# Substitutions in a minibinder against Clostridiaceae thioredoxin

Target, thioredoxin from Clostridiaceae: MLEVNGLNFDKEVLGEGKLVVADFWASWCNPCKMLMSILSEVSEEMGEKVKFVKINVEDNPQLAQKFNVKNLPTLMVFNEGELKDMMVGFKPKPQVKSFVQKNL

Starting binder: DEEEEEEREVFYAFIALGSMLSRGNLSREAFEILDRLFREHGERFRRSDNGDLYAWVARVLRRYRELLEQ

Predicted starting complex, target first:
């Protein structure tokens, strides 16, 4: 899963033509690590329809603040440069898969 | 709303100051600000969805105090 920061966010998230799912996480956040495992599985199942990226809030506090991230983990869906949807907190795989699919 | 706004501000401060100190930026001012915010607001995070943040800030503060004793 591509790591995104303040240097490549515009290119990799806003400049991407297909749907982007961004996972905001931190190294001290255990539910974040569980969600990343789920996202890896969902990514394999959805193929090239969706681009999945991760954003470390420890390294990128300004991005987290810009998008008003209040809790971790947080998934945000971007389409053609616009924030379309978000999911706050850990959810099991069926809910994560449904969340991504409803935004396609 | 005023409690939600305050929690959001503390959330970002915990992350920013905690990250600074954990990476070896040994600032007494940053430590004192973080320590005060943790004493005043930390318990709200202990039993919430942000309990991992609480535990991490506690560890950062403890490590800084240990370094001062050397």
């Amino acid at each position: 899963m591509l790591e995104v920061n303040g240097l490549n966010f515009d290119k990799e998230v806003l400049g991407e033509g297909k749907l982007v799912v961004a996972d905001f996480w931190a190294s001290w956040c255990n539910p974040c690590k569980m969600l990343m495992s789920i996202l890896s599985e969902v990514s394999e199942e959805m193929g090239e329809k969706v681009k999945f990226v991760k954003i470390n809030v420890e390294d990128n506090p300004q991005l987290a603040q810009k998008f008003n991230v209040k809790n971790l983990p947080t998934l945000m869906v971007f389409n053609e440069g616009e924030l379309k949807d978000m999911m706050v907190g850990f959810k099991p795989k069926p809910q994560v898969k449904s969340f991504v699919q409803k935004n396609l | 709303d005023e409690e939600e706004e305050e929690e959001r501000e503390v959330f970002y401060a915990f992350i920013a100051l905690g990250s600074m100190l954990s990476r070896g930026n040994l600032s007494r001012e940053a430590f004192e600000i973080l320590d005060r915010l943790f004493r005043e607001h930390g318990e709200r995070f202990r039993r919430s969805d942000n309990g991992d943040l609480y535990a991490w800030v506690a560890r950062v503060l403890r490590r800084y105090r240990e370094l001062l004793e050397q």

All structures and outcomes described here were predicted by computation, and none was measured.

## Helix 1, helix 3 and the loop before helix 3

Step 1 made I15L in binder helix 1 and W56A in helix 3. The starting design was the first reference (the best design so far), and it could not be placed reliably on the target, so neither old residue had assignable contacts. The predicted outcome of the pair for engagement of the target was a loss. The variant's placement was also uncertain, leaving the drop unexplained.

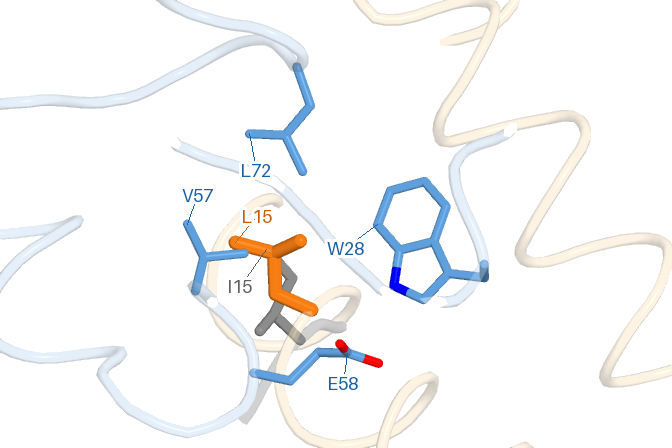
I15L, with the old side chain in gray, the new one in orange, and target Trp28, Val57, Glu58 and Leu72 in blue. Only one of the repeated predictions is pictured each time, with dashes for its possible hydrogen bonds; only those that persist from model to model count as bonds in the text.

Step 2 logged D49I in the binder loop before helix 3 and L53I in that helix, both without known partners. Predicted affinity for the target was roughly maintained, and the reference stayed. Removing a charge and shifting a side-chain branch left the binding mode unresolved.

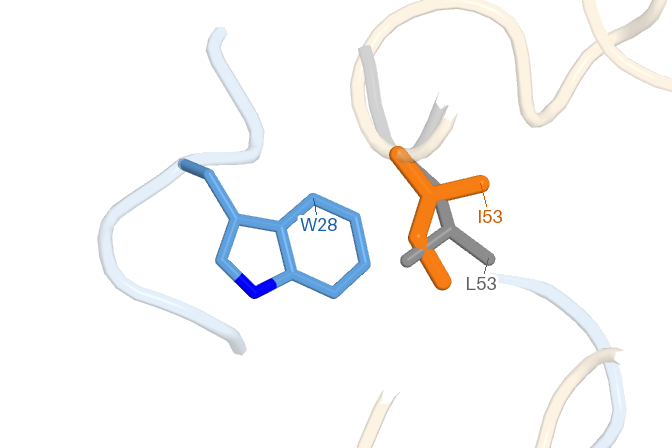
L53I, shown with target Trp28.

Step 3 shortened the same two binder residues, whose contacts were still undefined. With D49A and L53A, the binder was expected to bind less tightly. No dependable complex emerged to show which alanine mattered, and neither was kept.

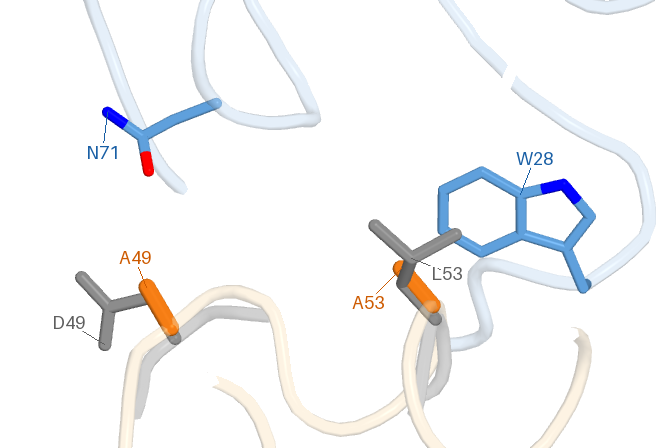
L53A and D49A, shown with target Trp28 and Asn71.

Step 4 combined Y12F in helix 1 with L53D, again with no trustworthy contacts for the old residues. The modelled outcome for engagement was a loss. Removing a hydroxyl or putting a charge in place of a hydrophobic side chain could each have been costly, but the structure was too uncertain to say.

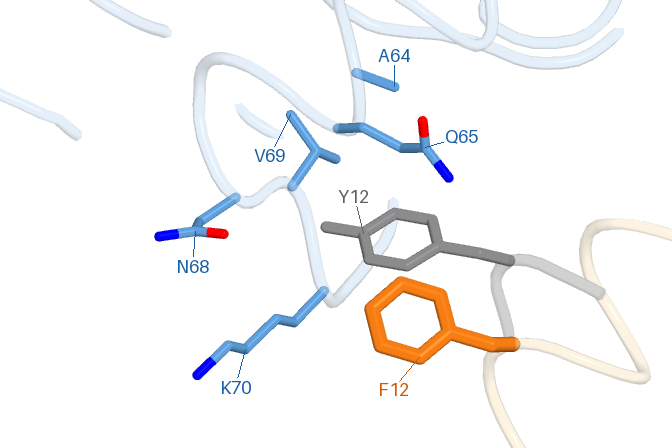
Y12F, shown with target Ala64, Gln65, Asn68, Val69 and Lys70.

Step 5 logged R8V in helix 1, where binder Arg8 had no established partner. Predicted affinity improved, and this design became the reference. The binder now took up a well-defined position, with its Val8 against target Lys70. Arginine may have been repelled by the like charge of that lysine, whereas valine offered a neutral surface to its hydrocarbon stem.

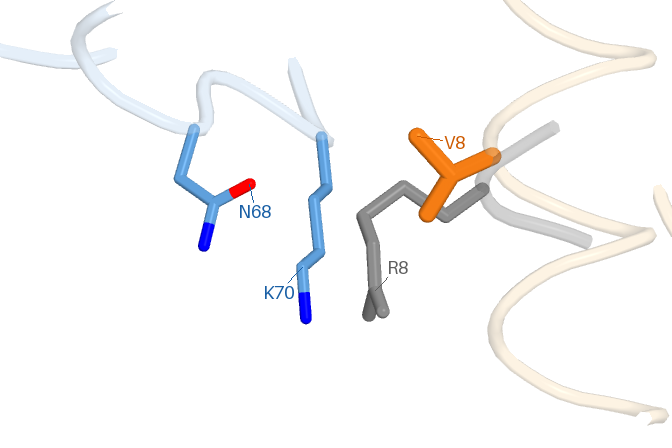
R8V, shown with target Asn68 and Lys70.

## Along helix 1, opposite target Glu58 to Lys70

Step 6 made Y12F and L53F. Binder Tyr12 had hydrogen-bonded to the backbone of target Ala64 and Val69 while resting against Ala64 and Gln65, and binder Leu53 had lain against target Trp28. With these substitutions, the binder was expected to bind far less tightly. It could no longer be placed with confidence. Phenylalanine lacks the hydroxyl for those hydrogen bonds, which was a plausible cause, although the bulkier ring at position 53 could also have been responsible.

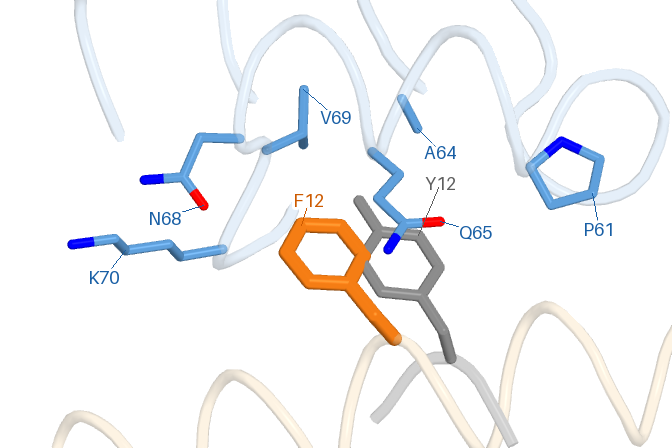
Y12F, shown with target Pro61, Ala64, Gln65, Asn68, Val69 and Lys70.

Step 7 made F11L alone in helix 1, where binder Phe11 had leaned on target Lys70. The computed outcome for engagement was a loss. The binding mode became uncertain again, suggesting that a broad, flat ring supported the lysine better than a smaller, branched side chain did.

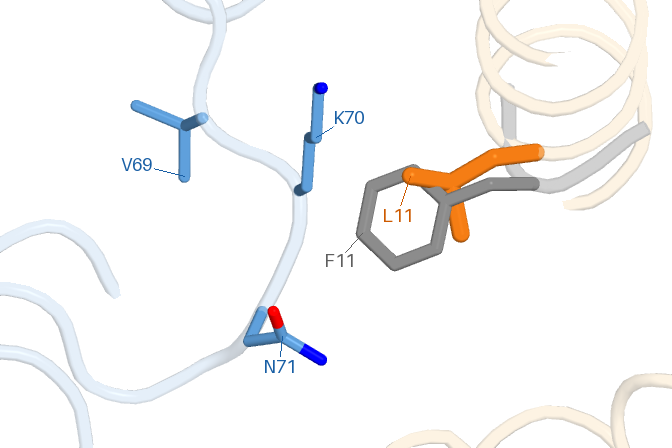
F11L, shown with target Val69, Lys70 and Asn71.

Step 8 logged E9R and S19T, both in helix 1. Binder Glu9 had made no consistent contact with the target, and Ser19 had only grazed target Glu58. Predicted affinity improved greatly, and both substitutions entered the reference. The contacts did not explain the gain, since Arg9 found no regular partner and Thr19 still only brushed Glu58. Making a very acidic stretch of the binder less negative might have helped, but the two substitutions were not tested separately.

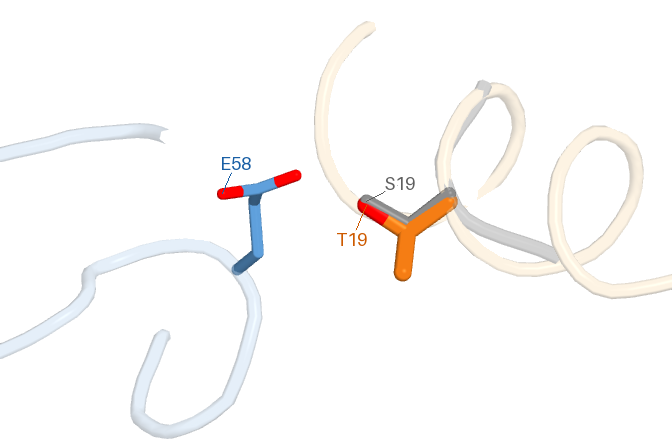
S19T, shown with target Glu58.

Step 9 changed binder Phe14 and Met20, helix 1 residues with no lasting hold on the target. With F14M and M20P, the binder was expected to bind less tightly. Neither new residue engaged the target, although binder Tyr12 gained a contact with target Pro61. The cost may have lain within the binder, because proline disrupts helical hydrogen bonding and losing a phenylalanine can loosen a fold.

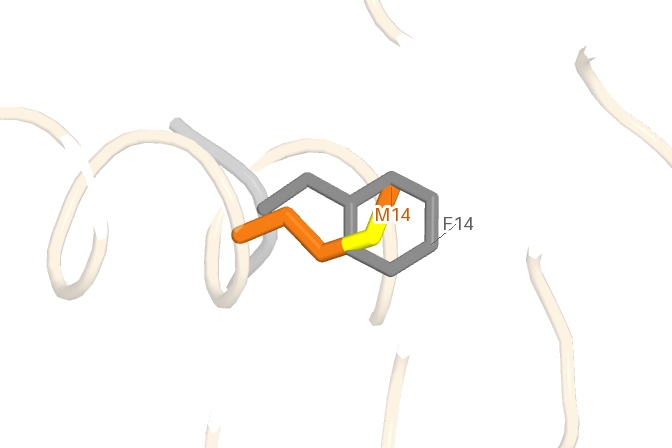
F14M, with no target residue near enough to be drawn.

Step 10 made D1S at the binder's N-terminus and S48T in the loop before helix 3, where neither old residue had met the target consistently. The predicted outcome for engagement was an improvement, and both were carried forward. Ser1 and Thr48 likewise lacked stable partners, so the contacts offered no reason for the gain.

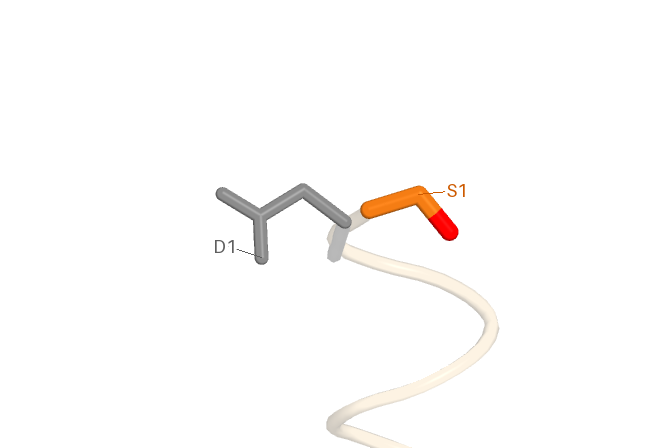
D1S, with no target residue near enough to be drawn.

## Around target Lys70, Asn71 and Leu72

Step 11 logged F11L on the updated reference, in which binder Phe11 still lay against target Lys70. Predicted affinity worsened. Leu11 kept that contact, but binder Tyr12 lost its hydrogen bond to the backbone of target Ala64. The ring may therefore have helped to seat this part of helix 1 as well as covering the lysine.

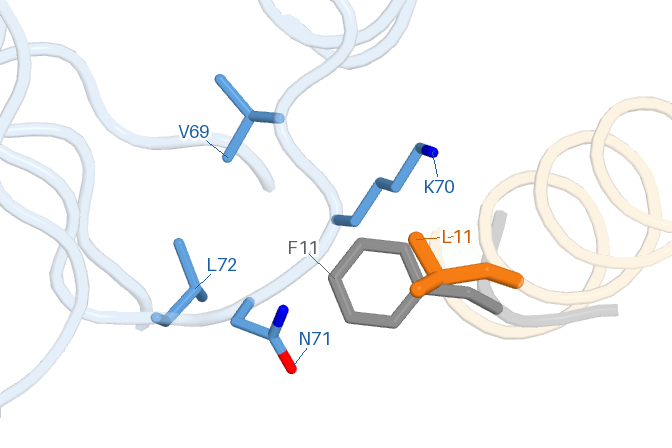
F11L, shown with target Val69, Lys70, Asn71 and Leu72.

Step 12 paired F11L, at the contact with target Lys70, with A58R in helix 3, where binder Ala58 had no regular target partner. With both, the binder was expected to bind less tightly. Leu11 still reached Lys70, and Arg58 formed nothing persistent with the target. The drop resembled that from F11L alone, suggesting that the arginine made little difference.

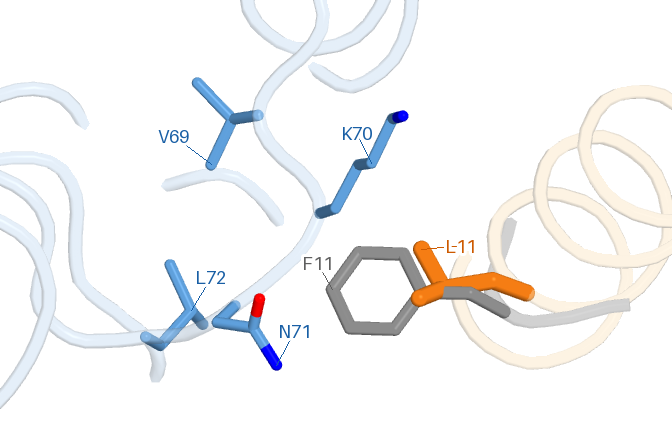
F11L, shown with target Val69, Lys70, Asn71 and Leu72.

Step 13 combined F11L with D49A. Binder Phe11 had rested on target Lys70, and loop residue Asp49 had made only glancing contact with target Asn71 and Leu72. The modelled outcome for engagement was a large loss. Leu11 stayed on Lys70, Ala49 settled against Asn71, and binder Asn50 gained a hydrogen bond to Asn71, but binder Ile15 came away from target Trp28. Since F11L alone had cost less, D49A appeared to add to the damage, perhaps by letting the binder shift toward Asn71 at the expense of the tryptophan.

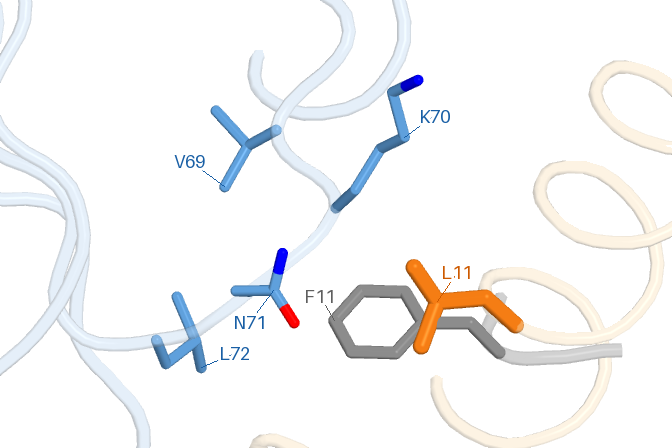
F11L, shown with target Val69, Lys70, Asn71 and Leu72.

Step 14 logged D49A and L53A, now in a design where binder Asp49 skimmed target Asn71 and Leu72 and binder Leu53 sat against target Trp28. Predicted affinity worsened sharply. Ala49 lay against Asn71, Ala53 still met Trp28, and binder Phe11 reached target Leu72, while binder Tyr12 lost its hydrogen bond to the backbone of target Ala64. Alanine probably covered less of the tryptophan than leucine had, and the loop change may again have shifted the binder, but their shares could not be separated.

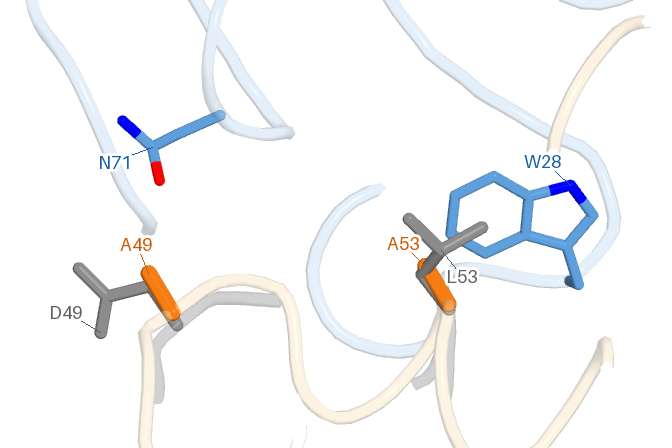
D49A and L53A, shown with target Trp28 and Asn71.

Step 15 trimmed binder Val8, which had been in contact with target Lys70. With V8A, the binder was expected to bind less tightly. Ala8 still touched the lysine, presumably over a smaller area. Taken with the earlier arginine, this suggested a preference for an uncharged side chain larger than a methyl group.

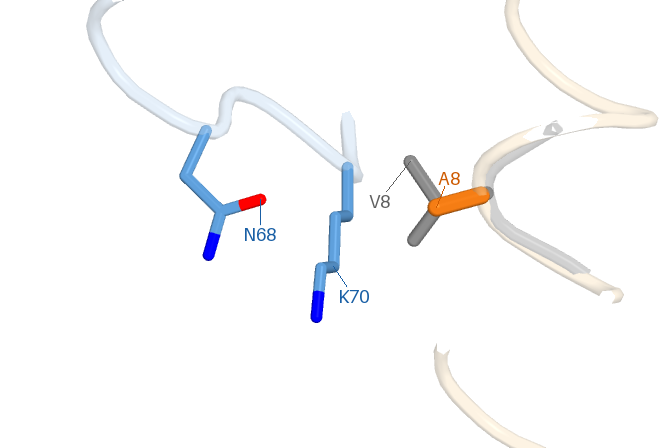
V8A, shown with target Asn68 and Lys70.

## Helices 2 and 3, and the surface around target Asp59 and Trp28

Step 16 made E43D in binder helix 2 and A58R in helix 3, neither position having had a sustained target contact. The predicted outcome for engagement was essentially no change, and the reference was retained. The new residues did not engage the target either, which probably explained the tolerance.

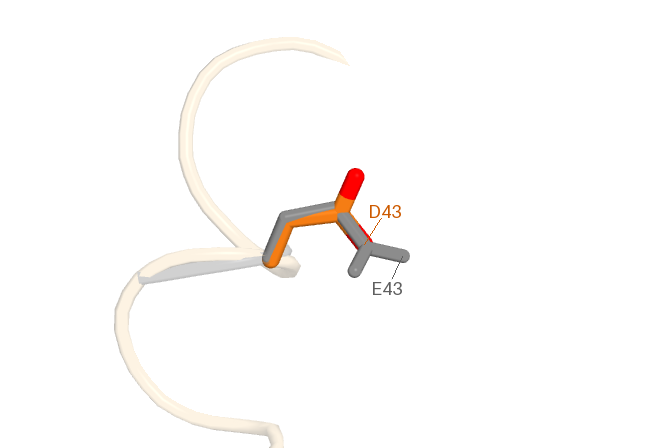
E43D, with no target residue near enough to be drawn.

Step 17 logged R23M in helix 1, where binder Arg23 had formed a salt bridge with target Asp59. Predicted affinity worsened greatly. Met23 found no stable partner, and a new contact between binder Phe11 and target Leu72 did not compensate. Methionine is long but uncharged, so the missing ion pair was the likely cause.

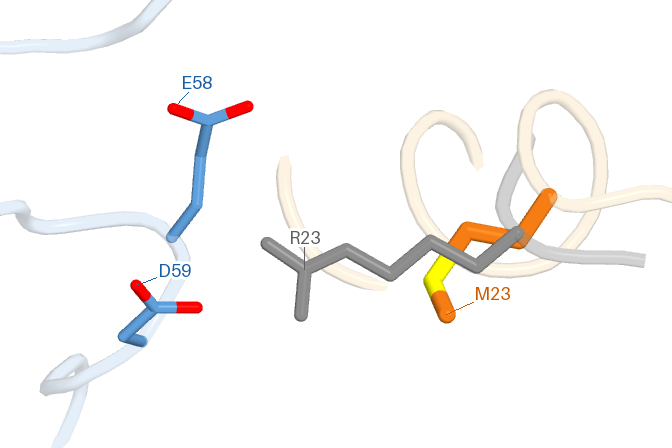
R23M, shown with target Glu58 and Asp59.

Step 18 replaced binder Asp52 in helix 3, which had nestled against target Trp28 and hydrogen-bonded to the backbone of target Asn30. With D52W, the binder was expected to bind far less tightly, and the substitution was not kept. Trp52 spread across target Ala26, Trp28, Cys29, Pro31 and Leu72, but the hydrogen bond was gone. A compact acceptor for the target backbone seemed to suit this site better than a large ring.

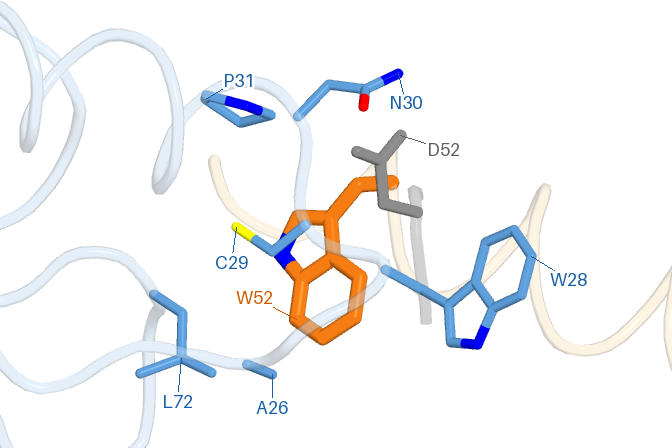
D52W, shown with target Ala26, Trp28, Cys29, Asn30, Pro31 and Leu72.

## The whole interface

The best design was the reference set at step 10, carrying D1S, R8V, E9R, S19T and S48T. It was predicted to engage the target far better than the starting binder, through a confidently modelled interface.

Final binder: SEEEEEEVRVFYAFIALGTMLSRGNLSREAFEILDRLFREHGERFRRTDNGDLYAWVARVLRRYRELLEQ

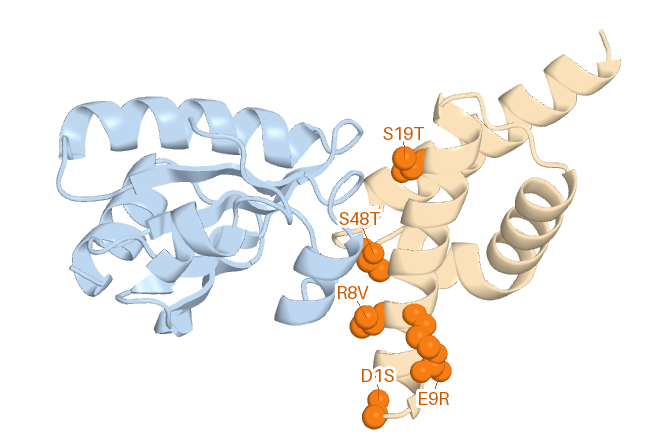
The whole final complex, with the target in pale blue, the binder in pale orange and the side chains that differ from the start as orange spheres.

On binder helix 1, the predictions favored valine at position 8 and an aromatic ring at 11, both against target Lys70, and a positive charge at 23 to pair with target Asp59. They also pointed to tyrosine at 12, for its hydrogen bonds to the backbone of target Ala64 and Val69, although it was never changed alone.

Around target Trp28, the favored design placed hydrophobic side chains from binder Ile15, Leu53 and Trp56, whose individual contributions were not isolated. Small polar residues served the target backbone, with binder Asp52 bonding to target Asn30 and binder Asn50 to target Lys70. The pairs E9R with S19T and D1S with S48T were favored too, despite little or no direct contact.

The predictions argued against arginine or alanine at binder position 8, leucine at 11, loss of the charge at 23 and tryptophan at 52. Less certainly, because they came only in combinations, they also argued against phenylalanine at 12, proline at 20, alanine at 49 or 56, and alanine, aspartate or phenylalanine at 53. Keeping the salt bridge, the backbone hydrogen bonds and the cover over target Trp28 was favored over trading any of them for new contacts.